# Side-chain choices for a minibinder against an anti-sigma factor antagonist

The target is a bacterial anti-sigma factor antagonist.

Target sequence: MAEELGYREEHTGGSVDIYLAGELDIYSSEGFKEKLYNTADTTDVDLKIHCDNLRYIDSTGLGIFVGALKRVKGKNKNIILINLKDNLKKLFIITGLDKVFIIEE

Starting binder: SSYYSEGEKLRIVRILRRSPASTRRFARRLIRRILREMGARVSPELEALLARAAEVFLQNFVEALKGRPDRELAARLDDIDQFLRDLIDLRLQ

In silico complex, binder last:
Amino acid sequence: MAEELGYREEHTGGSVDIYLAGELDIYSSEGFKEKLYNTADTTDVDLKIHCDNLRYIDSTGLGIFVGALKRVKGKNKNIILINLKDNLKKLFIITGLDKVFIIEE
Amino acid sequence: SSYYSEGEKLRIVRILRRSPASTRRFARRLIRRILREMGARVSPELEALLARAAEVFLQNFVEALKGRPDRELAARLDDIDQFLRDLIDLRLQ
């Protein structure tokens, strides 16, 4: 069985910071989806997703990121992805997701 | 709702598992179908990028479910379809 994805969030007033750790795949995704979508639905600030310790993401995870982005864009906010590892950043580029997400160091 | 009948899902899975080339061809057809259904007109460049995204997305599921029963991959086809519609919506904004 896949390991549980690490998920922690902090509310700073200017943004919500979400820290991911481990692998986001078909097996870890349901819990992640519930948490992320609840936060996206209930906040009116940008989401910052810290990917320093995110080792892997599959298409299920990409779908969840896109679904969250649609929710915050409906409130005129963005998702910022911070410190994506190079192989994950390449995945965002090849899928064109770099055109809709903000990717930072 | 469901974008595919059960018979269609199993046929698609067999196509996807045949080869990377079969998946790439299916991805192109899938994007054209979704764009048509959405009434969306996009540049040839954006259409190609969307088809490449679909190909990567599908290949990722095929690999993640390698060796698993066909019905498990079939169960993801509606999610794949929804992801591509969401991506298209975001790119058209």
């Amino acid at each position: 069985m896949a390991e549980e994805l690490g998920y922690r969030e902090e509310h700073t007033g200017g943004s919500v910071d979400i820290y991911l750790a481990g692998e986001l795949d078909i097996y870890s995704s349901e819990g992640f989806k519930e948490k992320l979508y609840n936060t996206a639905d209930t906040t009116d600030v940008d989401l910052k997703i810290h990917c320093d310790n995110l080792r892997y993401i599959d298409s299920t995870g990409l779908g969840i990121f896109v679904g969250a982005l649609k929710r915050v864009k409906g409130k005129n906010k963005n998702i910022i992805l911070i410190n994506l590892k190079d192989n994950l950043k390449k995945l965002f580029i090849i899928t064109g997701l770099d055109k809709v997400f903000i990717i930072e160091e | 709702s469901s974008y595919y009948s059960e018979g269609e899902k199993l046929r698609i899975v067999r196509i996807l598992r045949r080869s990377p080339a079969s998946t790439r061809r299916f991805a192109r057809r899938l994007i054209r179908r979704i764009l048509r259904e959405m009434g969306a007109r996009v540049s040839p460049e954006l259409e190609a990028l969307l088809a490449r995204a679909a190909e990567v997305f599908l290949q990722n599921f095929v690999e993640a479910l390698k060796g698993r029963p066909d019905r498990e991959l079939a169960a993801r086809l509606d999610d794949i379809d929804q992801f591509l519609r969401d991506l298209i919506d975001l790119r058209l904004q």

All structures and rankings here come from computer predictions of each variant's interface, not from measurements.

## Helix 3 and its neighbors on helix 4

The first variant carries F57H in binder helix 3, where F57 rests against target S59 and L62 and makes a backbone hydrogen bond to S59. It ranks about level with the starting design, which remains the incumbent, or best so far. H57 keeps that bond but loses L62, and binder R52 and N60 lose contacts too. The position apparently tolerates a smaller, more polar ring.

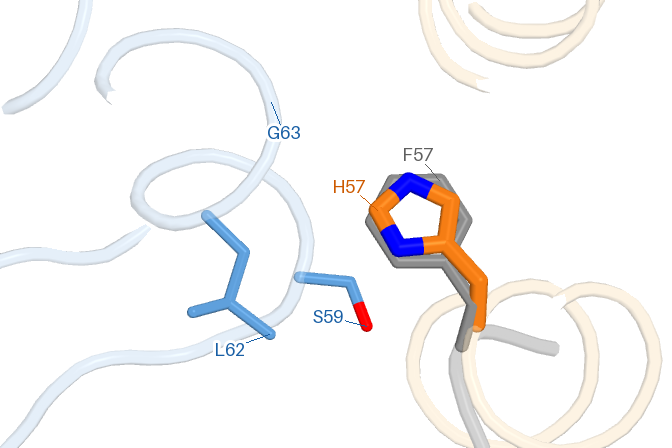
F57H beside target S59, L62 and G63, with the old side chain gray, the new one orange and the target residues blue. In every panel, a dashed line is a polar contact in that particular model; the text counts only contacts that most of the models share.

R52L and A53L alter binder residues that touch target I94 and T95, respectively. The pair ranks far worse. L53 still meets T95, but L52 has no stable partner, and binder N60 loses its hydrogen bond to the target S59 backbone. Extra bulk at 53 may nudge the helix, though neither substitution is tested alone.

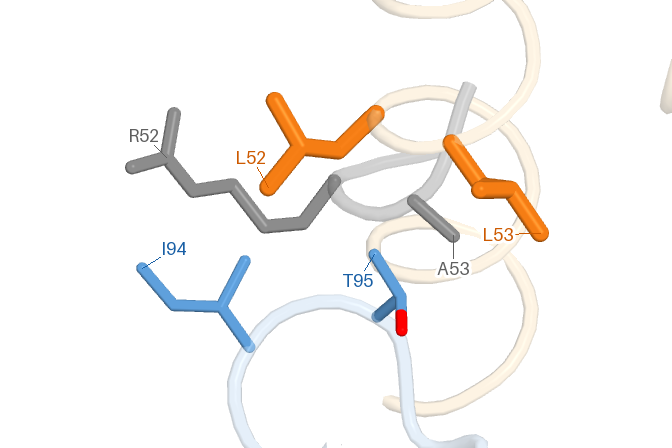
R52L and A53L near target I94 and T95.

Next come N60H and L87D. Binder N60 lies against target D58 and S59 and bonds to the S59 backbone, while L87, on helix 4, grazes target V66, T95 and L97. The ranking is far worse, and the binder cannot be placed reliably. A lost hydrogen bond or a carboxylate in largely nonpolar surroundings could be responsible.

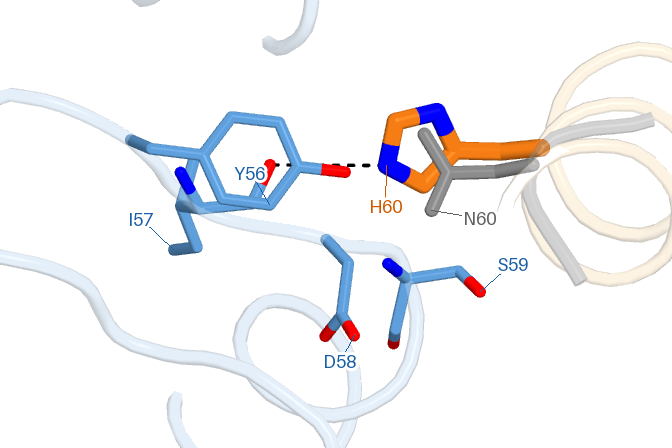
N60H with target Y56, I57, D58 and S59.

L65Y and R91P replace a leucine touching target I26 and an arginine touching target K99. This variant also ranks far worse, with no trustworthy pose. Proline lacks the backbone NH used in helical hydrogen bonds and might distort the end of helix 4, but the larger tyrosine could contribute.

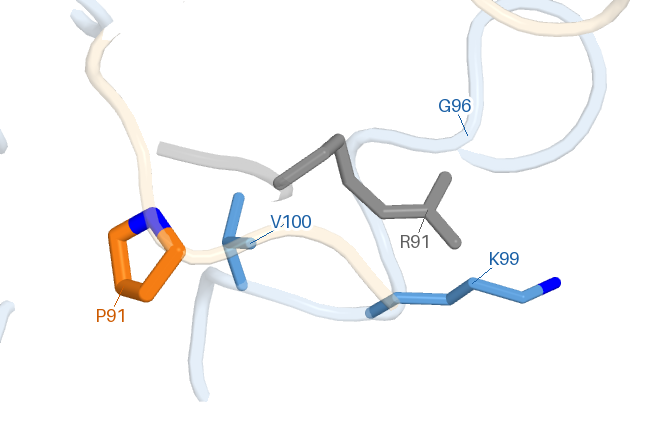
R91P near target G96, K99 and V100.

F57S, F61Y and D86Q arrive together. In the incumbent, F57 contacts target S59 and L62, F61 contacts target S59 and T60, and D86 forms a salt bridge with target K70. The combination ranks far worse, and the binder shifts. Y61 hydrogen-bonds to target D58 and the S59 backbone, but S57 only brushes S59, and Q86 exchanges the salt bridge for contact with target G63. The new bonds seemingly cannot make up for the disrupted fit.

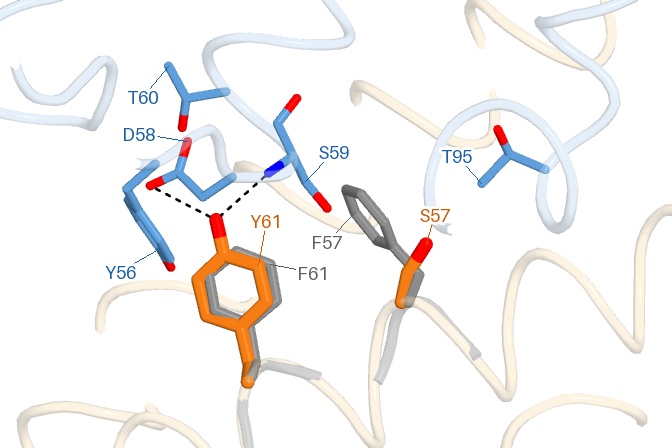
F61Y and F57S near target D58, S59 and T60, with the old binder overlaid on the new pose.

F57M and D89N change the ring lying against target S59 and L62 and a second aspartate paired with target K70. The ranking hardly moves, so the incumbent stays. M57 preserves the phenylalanine's contacts, as a flexible hydrophobic chain often can. N89 gives up the salt bridge, which suggests that it is dispensable while binder D86 remains.

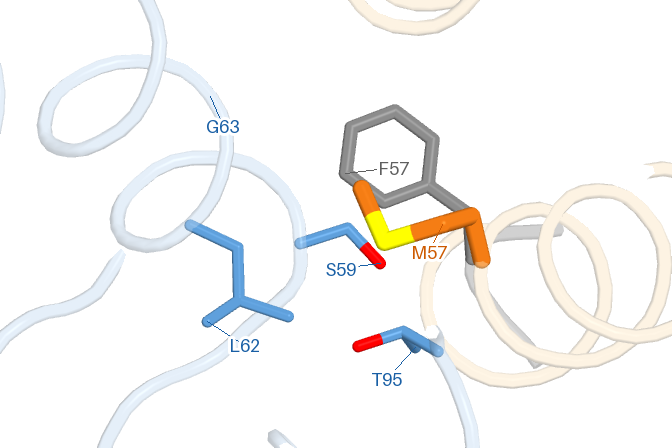
F57M among target S59, L62, G63 and T95.

F61L on its own replaces the binder ring that sits against target S59 and T60. It ranks better and becomes the incumbent. L61 only skims those two residues, so added contact does not explain the gain. Perhaps a smaller side chain lets helix 3 settle more comfortably against this polar patch.

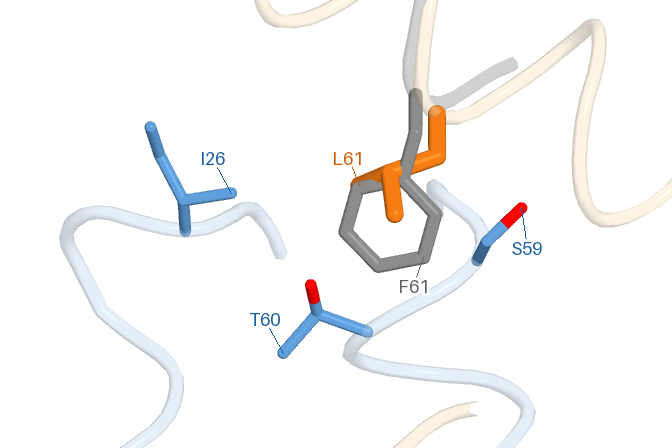
F61L beside target I26, S59 and T60.

With L61 carried forward, N60H is paired with E72W. Binder N60 now bonds to both the side chain and backbone of target S59, while binder E72 has no consistent partner. The variant ranks worse. W72 reaches target Y27, but H60 makes neither hydrogen bond. Histidine probably cannot match the geometry of the short amide, although the tryptophan's own effect is unknown.

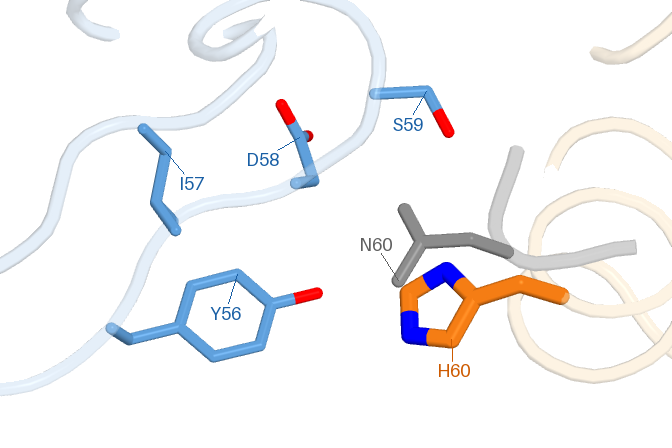
N60H alongside target Y56, I57, D58 and S59.

## Helix 4 and the surface around target V66 and K70

L90D changes a binder leucine nestled among target L69, K70, K73 and V100. It ranks far worse, and no reliable pose emerges. Two nearby lysines might seem to invite an acid, but leucine probably uses their hydrocarbon stems, together with L69 and V100, as a nonpolar seat. Aspartate would fill that seat poorly and be costly to strip of water.

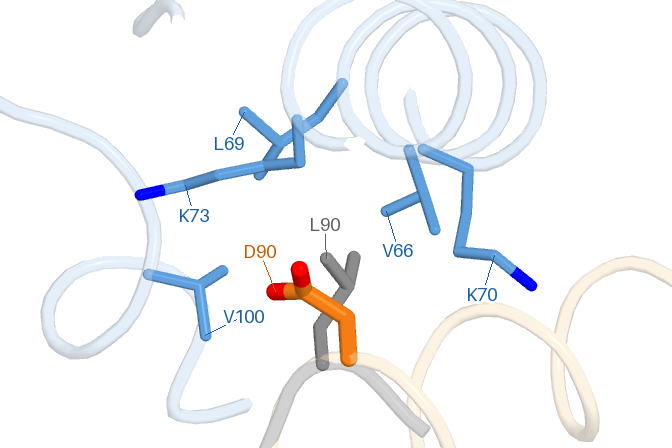
L90D overlaid on the earlier pose, among target L69, K70, K73 and V100.

N60Y, L90Y and R91T alter that same leucine, the asparagine bonded to target S59, and the arginine lying along target K99 and V100. Again the ranking is far worse and the binder's placement uncertain. Tyrosine may be too large for either site, but the three effects cannot be separated.

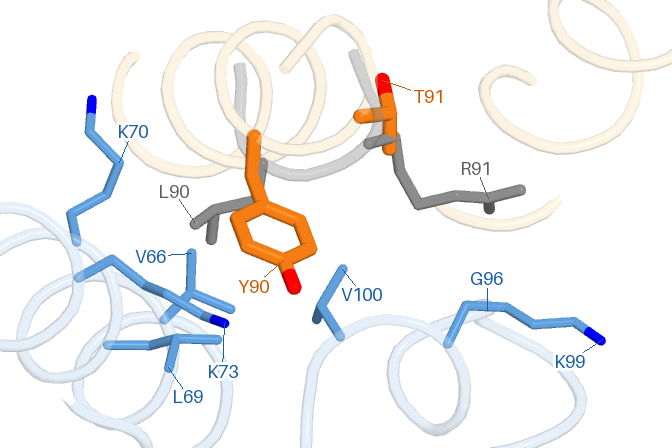
L90Y and R91T overlaid on the earlier pose, near target L69, K70, K99 and V100.

F57S and F83H replace two binder phenylalanines that share target L62, with F83 also covering target G63 and V66. This pair ranks worse. S57 retains only the backbone bond to target S59, and H83 touches only G63. Reduced hydrophobic coverage is a plausible cause.

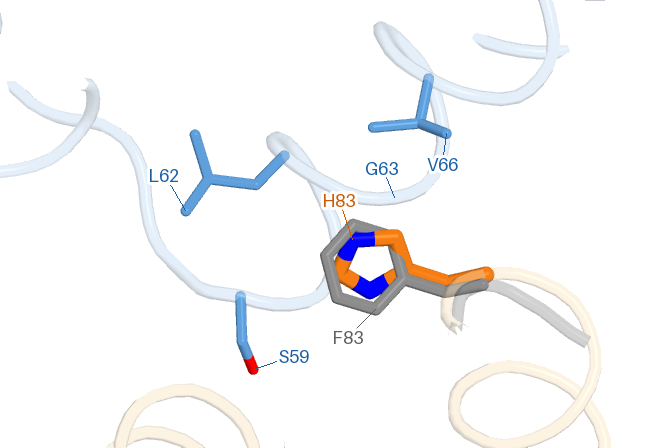
F83H facing target S59, L62, G63 and V66.

Another variant combines R76L, R91D and Q93S. Binder R76 leans on target I26, R91 on target K99 and V100, and the terminal Q93 lightly meets target K73. Together the substitutions rank far worse. L76 and D91 make only glancing contacts, S93 makes no steady one, and binder L90 loses target V100. D91 forms no salt bridge with K99, so reach may matter more there than complementary charge.

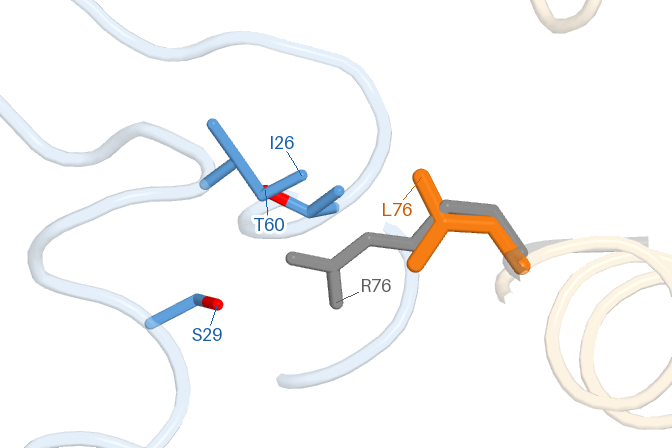
R76L near target I26, S29 and T60.

D86S and L87K change the aspartate paired with target K70 and the leucine at the edge of target V66, T95 and L97. The result ranks far worse, without a dependable pose. Both charges tried at binder position 87 accompany large drops, consistent with a nonpolar preference. Neither is isolated, however, and losing the D86 salt bridge could matter as much here.

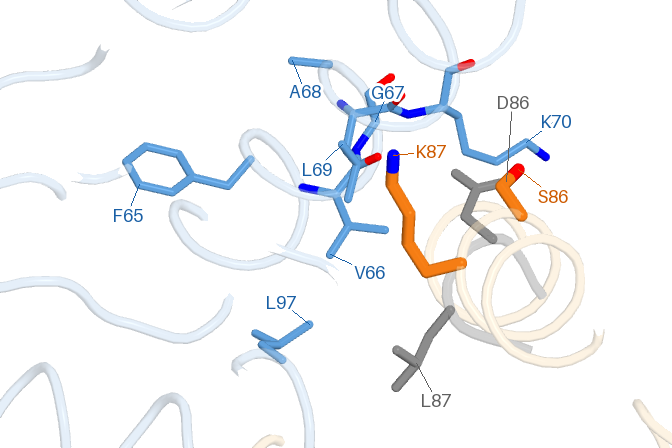
D86S and L87K overlaid on the earlier pose, near target V66, K70 and L97.

## The rim of the interface and the patch around target S59

L49E and F83I change a helix 3 leucine with no regular target contact and the ring over target L62, G63 and V66. The variant ranks better and takes over as the incumbent. E49 forms a salt bridge with target K99, while I83 keeps G63 and V66. Binder R91 now has its positive charge close to K99, and binder R68 loses a hydrogen bond to target Y27. The new salt bridge is a plausible source of the gain, though it is not tested separately.

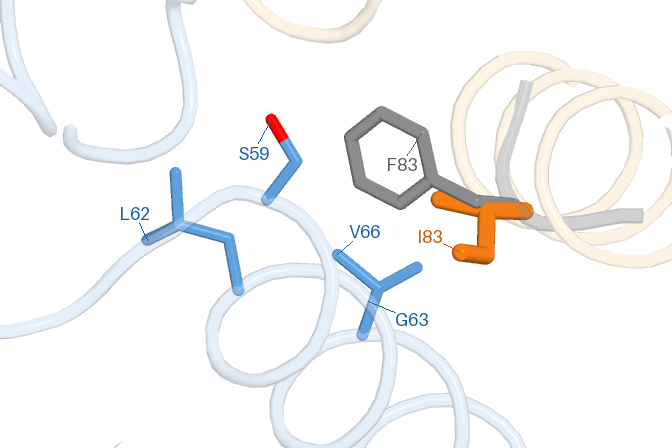
F83I opposite target S59, L62, G63 and V66.

On that background come S2P, A64I and I83F. Binder S2 has no lasting target contact, A64 just reaches target D58, and I83 covers target G63 and V66. This set ranks better, and all three substitutions pass into the incumbent. I64 fits against target I26 and D58, the restored F83 touches the same residues as I83, and P2 gains no partner. Binder R68 regains its bond to target Y27, while F57 loses target L62. Filling space beside the hydrophobic I26 may help, but the credit belongs to the set.

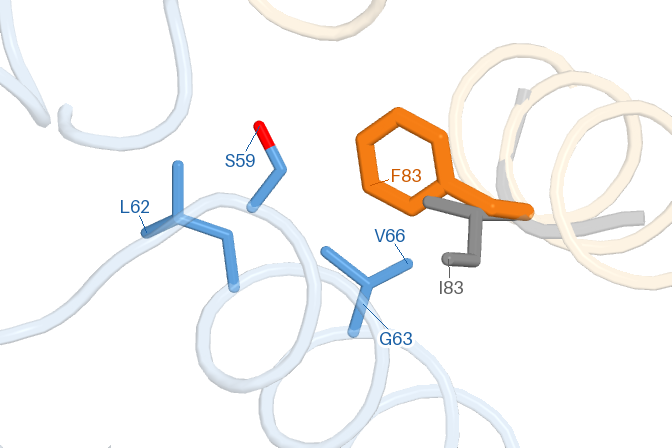
I83F opposite target S59, L62, G63 and V66.

N60M replaces the binder amide that hydrogen-bonds to the side chain and backbone of target S59. It ranks worse. M60 touches target D58, S59 and L91 but cannot make those bonds, and the backbone bond from binder F57 to S59 disappears as well. This single substitution suggests that polar geometry counts for more here than extra packing, in keeping with the histidine and tyrosine variants.

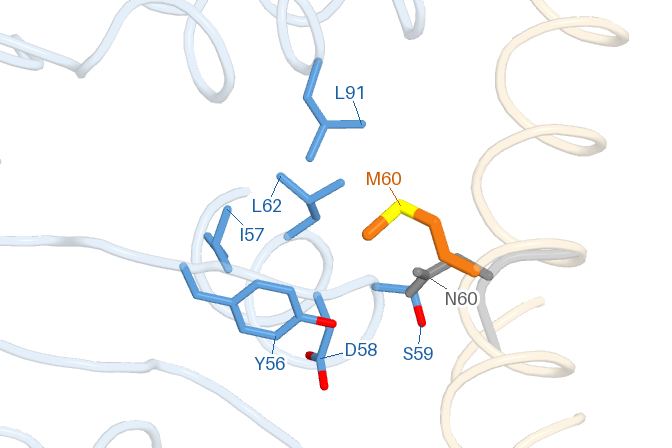
N60M among target D58, S59, L62 and L91.

## The interface as a whole

The best design overall carries S2P, L49E, F61L and A64I, and it ranks far better than the start, with a confidently predicted interface.

Its sequence: SPYYSEGEKLRIVRILRRSPASTRRFARRLIRRILREMGARVSPELEAELARAAEVFLQNLVEILKGRPDRELAARLDDIDQFLRDLIDLRLQ

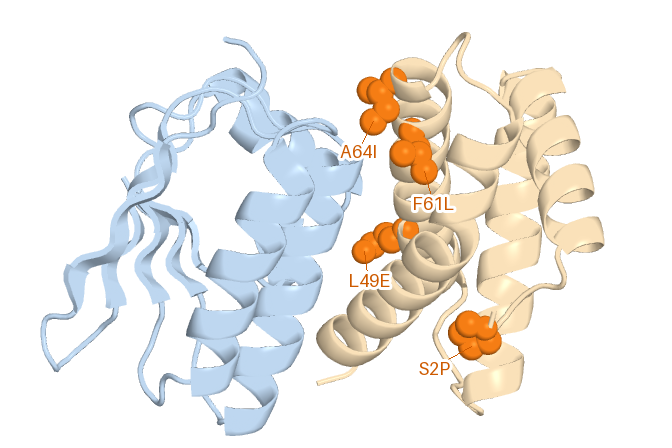
The whole final complex, with the target pale blue, the binder pale orange and side chains that differ from the start as orange spheres.

On binder helix 3, the predictions favor asparagine at 60 to hydrogen-bond with target S59, and leucine over phenylalanine at 61. Position 57 bonds through its backbone and accepts phenylalanine, histidine or methionine, whereas serine appears only in variants that rank worse. Binder R52, A53 and V56 cover target I94 and T95. Around this core, the best design places an acid at 49 for target K99, a branched hydrophobic residue at 64 for target I26, and arginine at 68 for target Y27.

On helix 4, the predictions favor phenylalanine or isoleucine at 83 over target G63 and V66, leucine at 87 and 90, aspartate at 86 for target K70, and a long arginine at 91. The acid at 89 looks optional. The clearest things to avoid are an acid in place of L90 and a hydrophobic replacement for N60. Evidence from combined substitutions also cautions against charge at 87, leucines at 52 and 53 together, and proline or a short side chain at 91.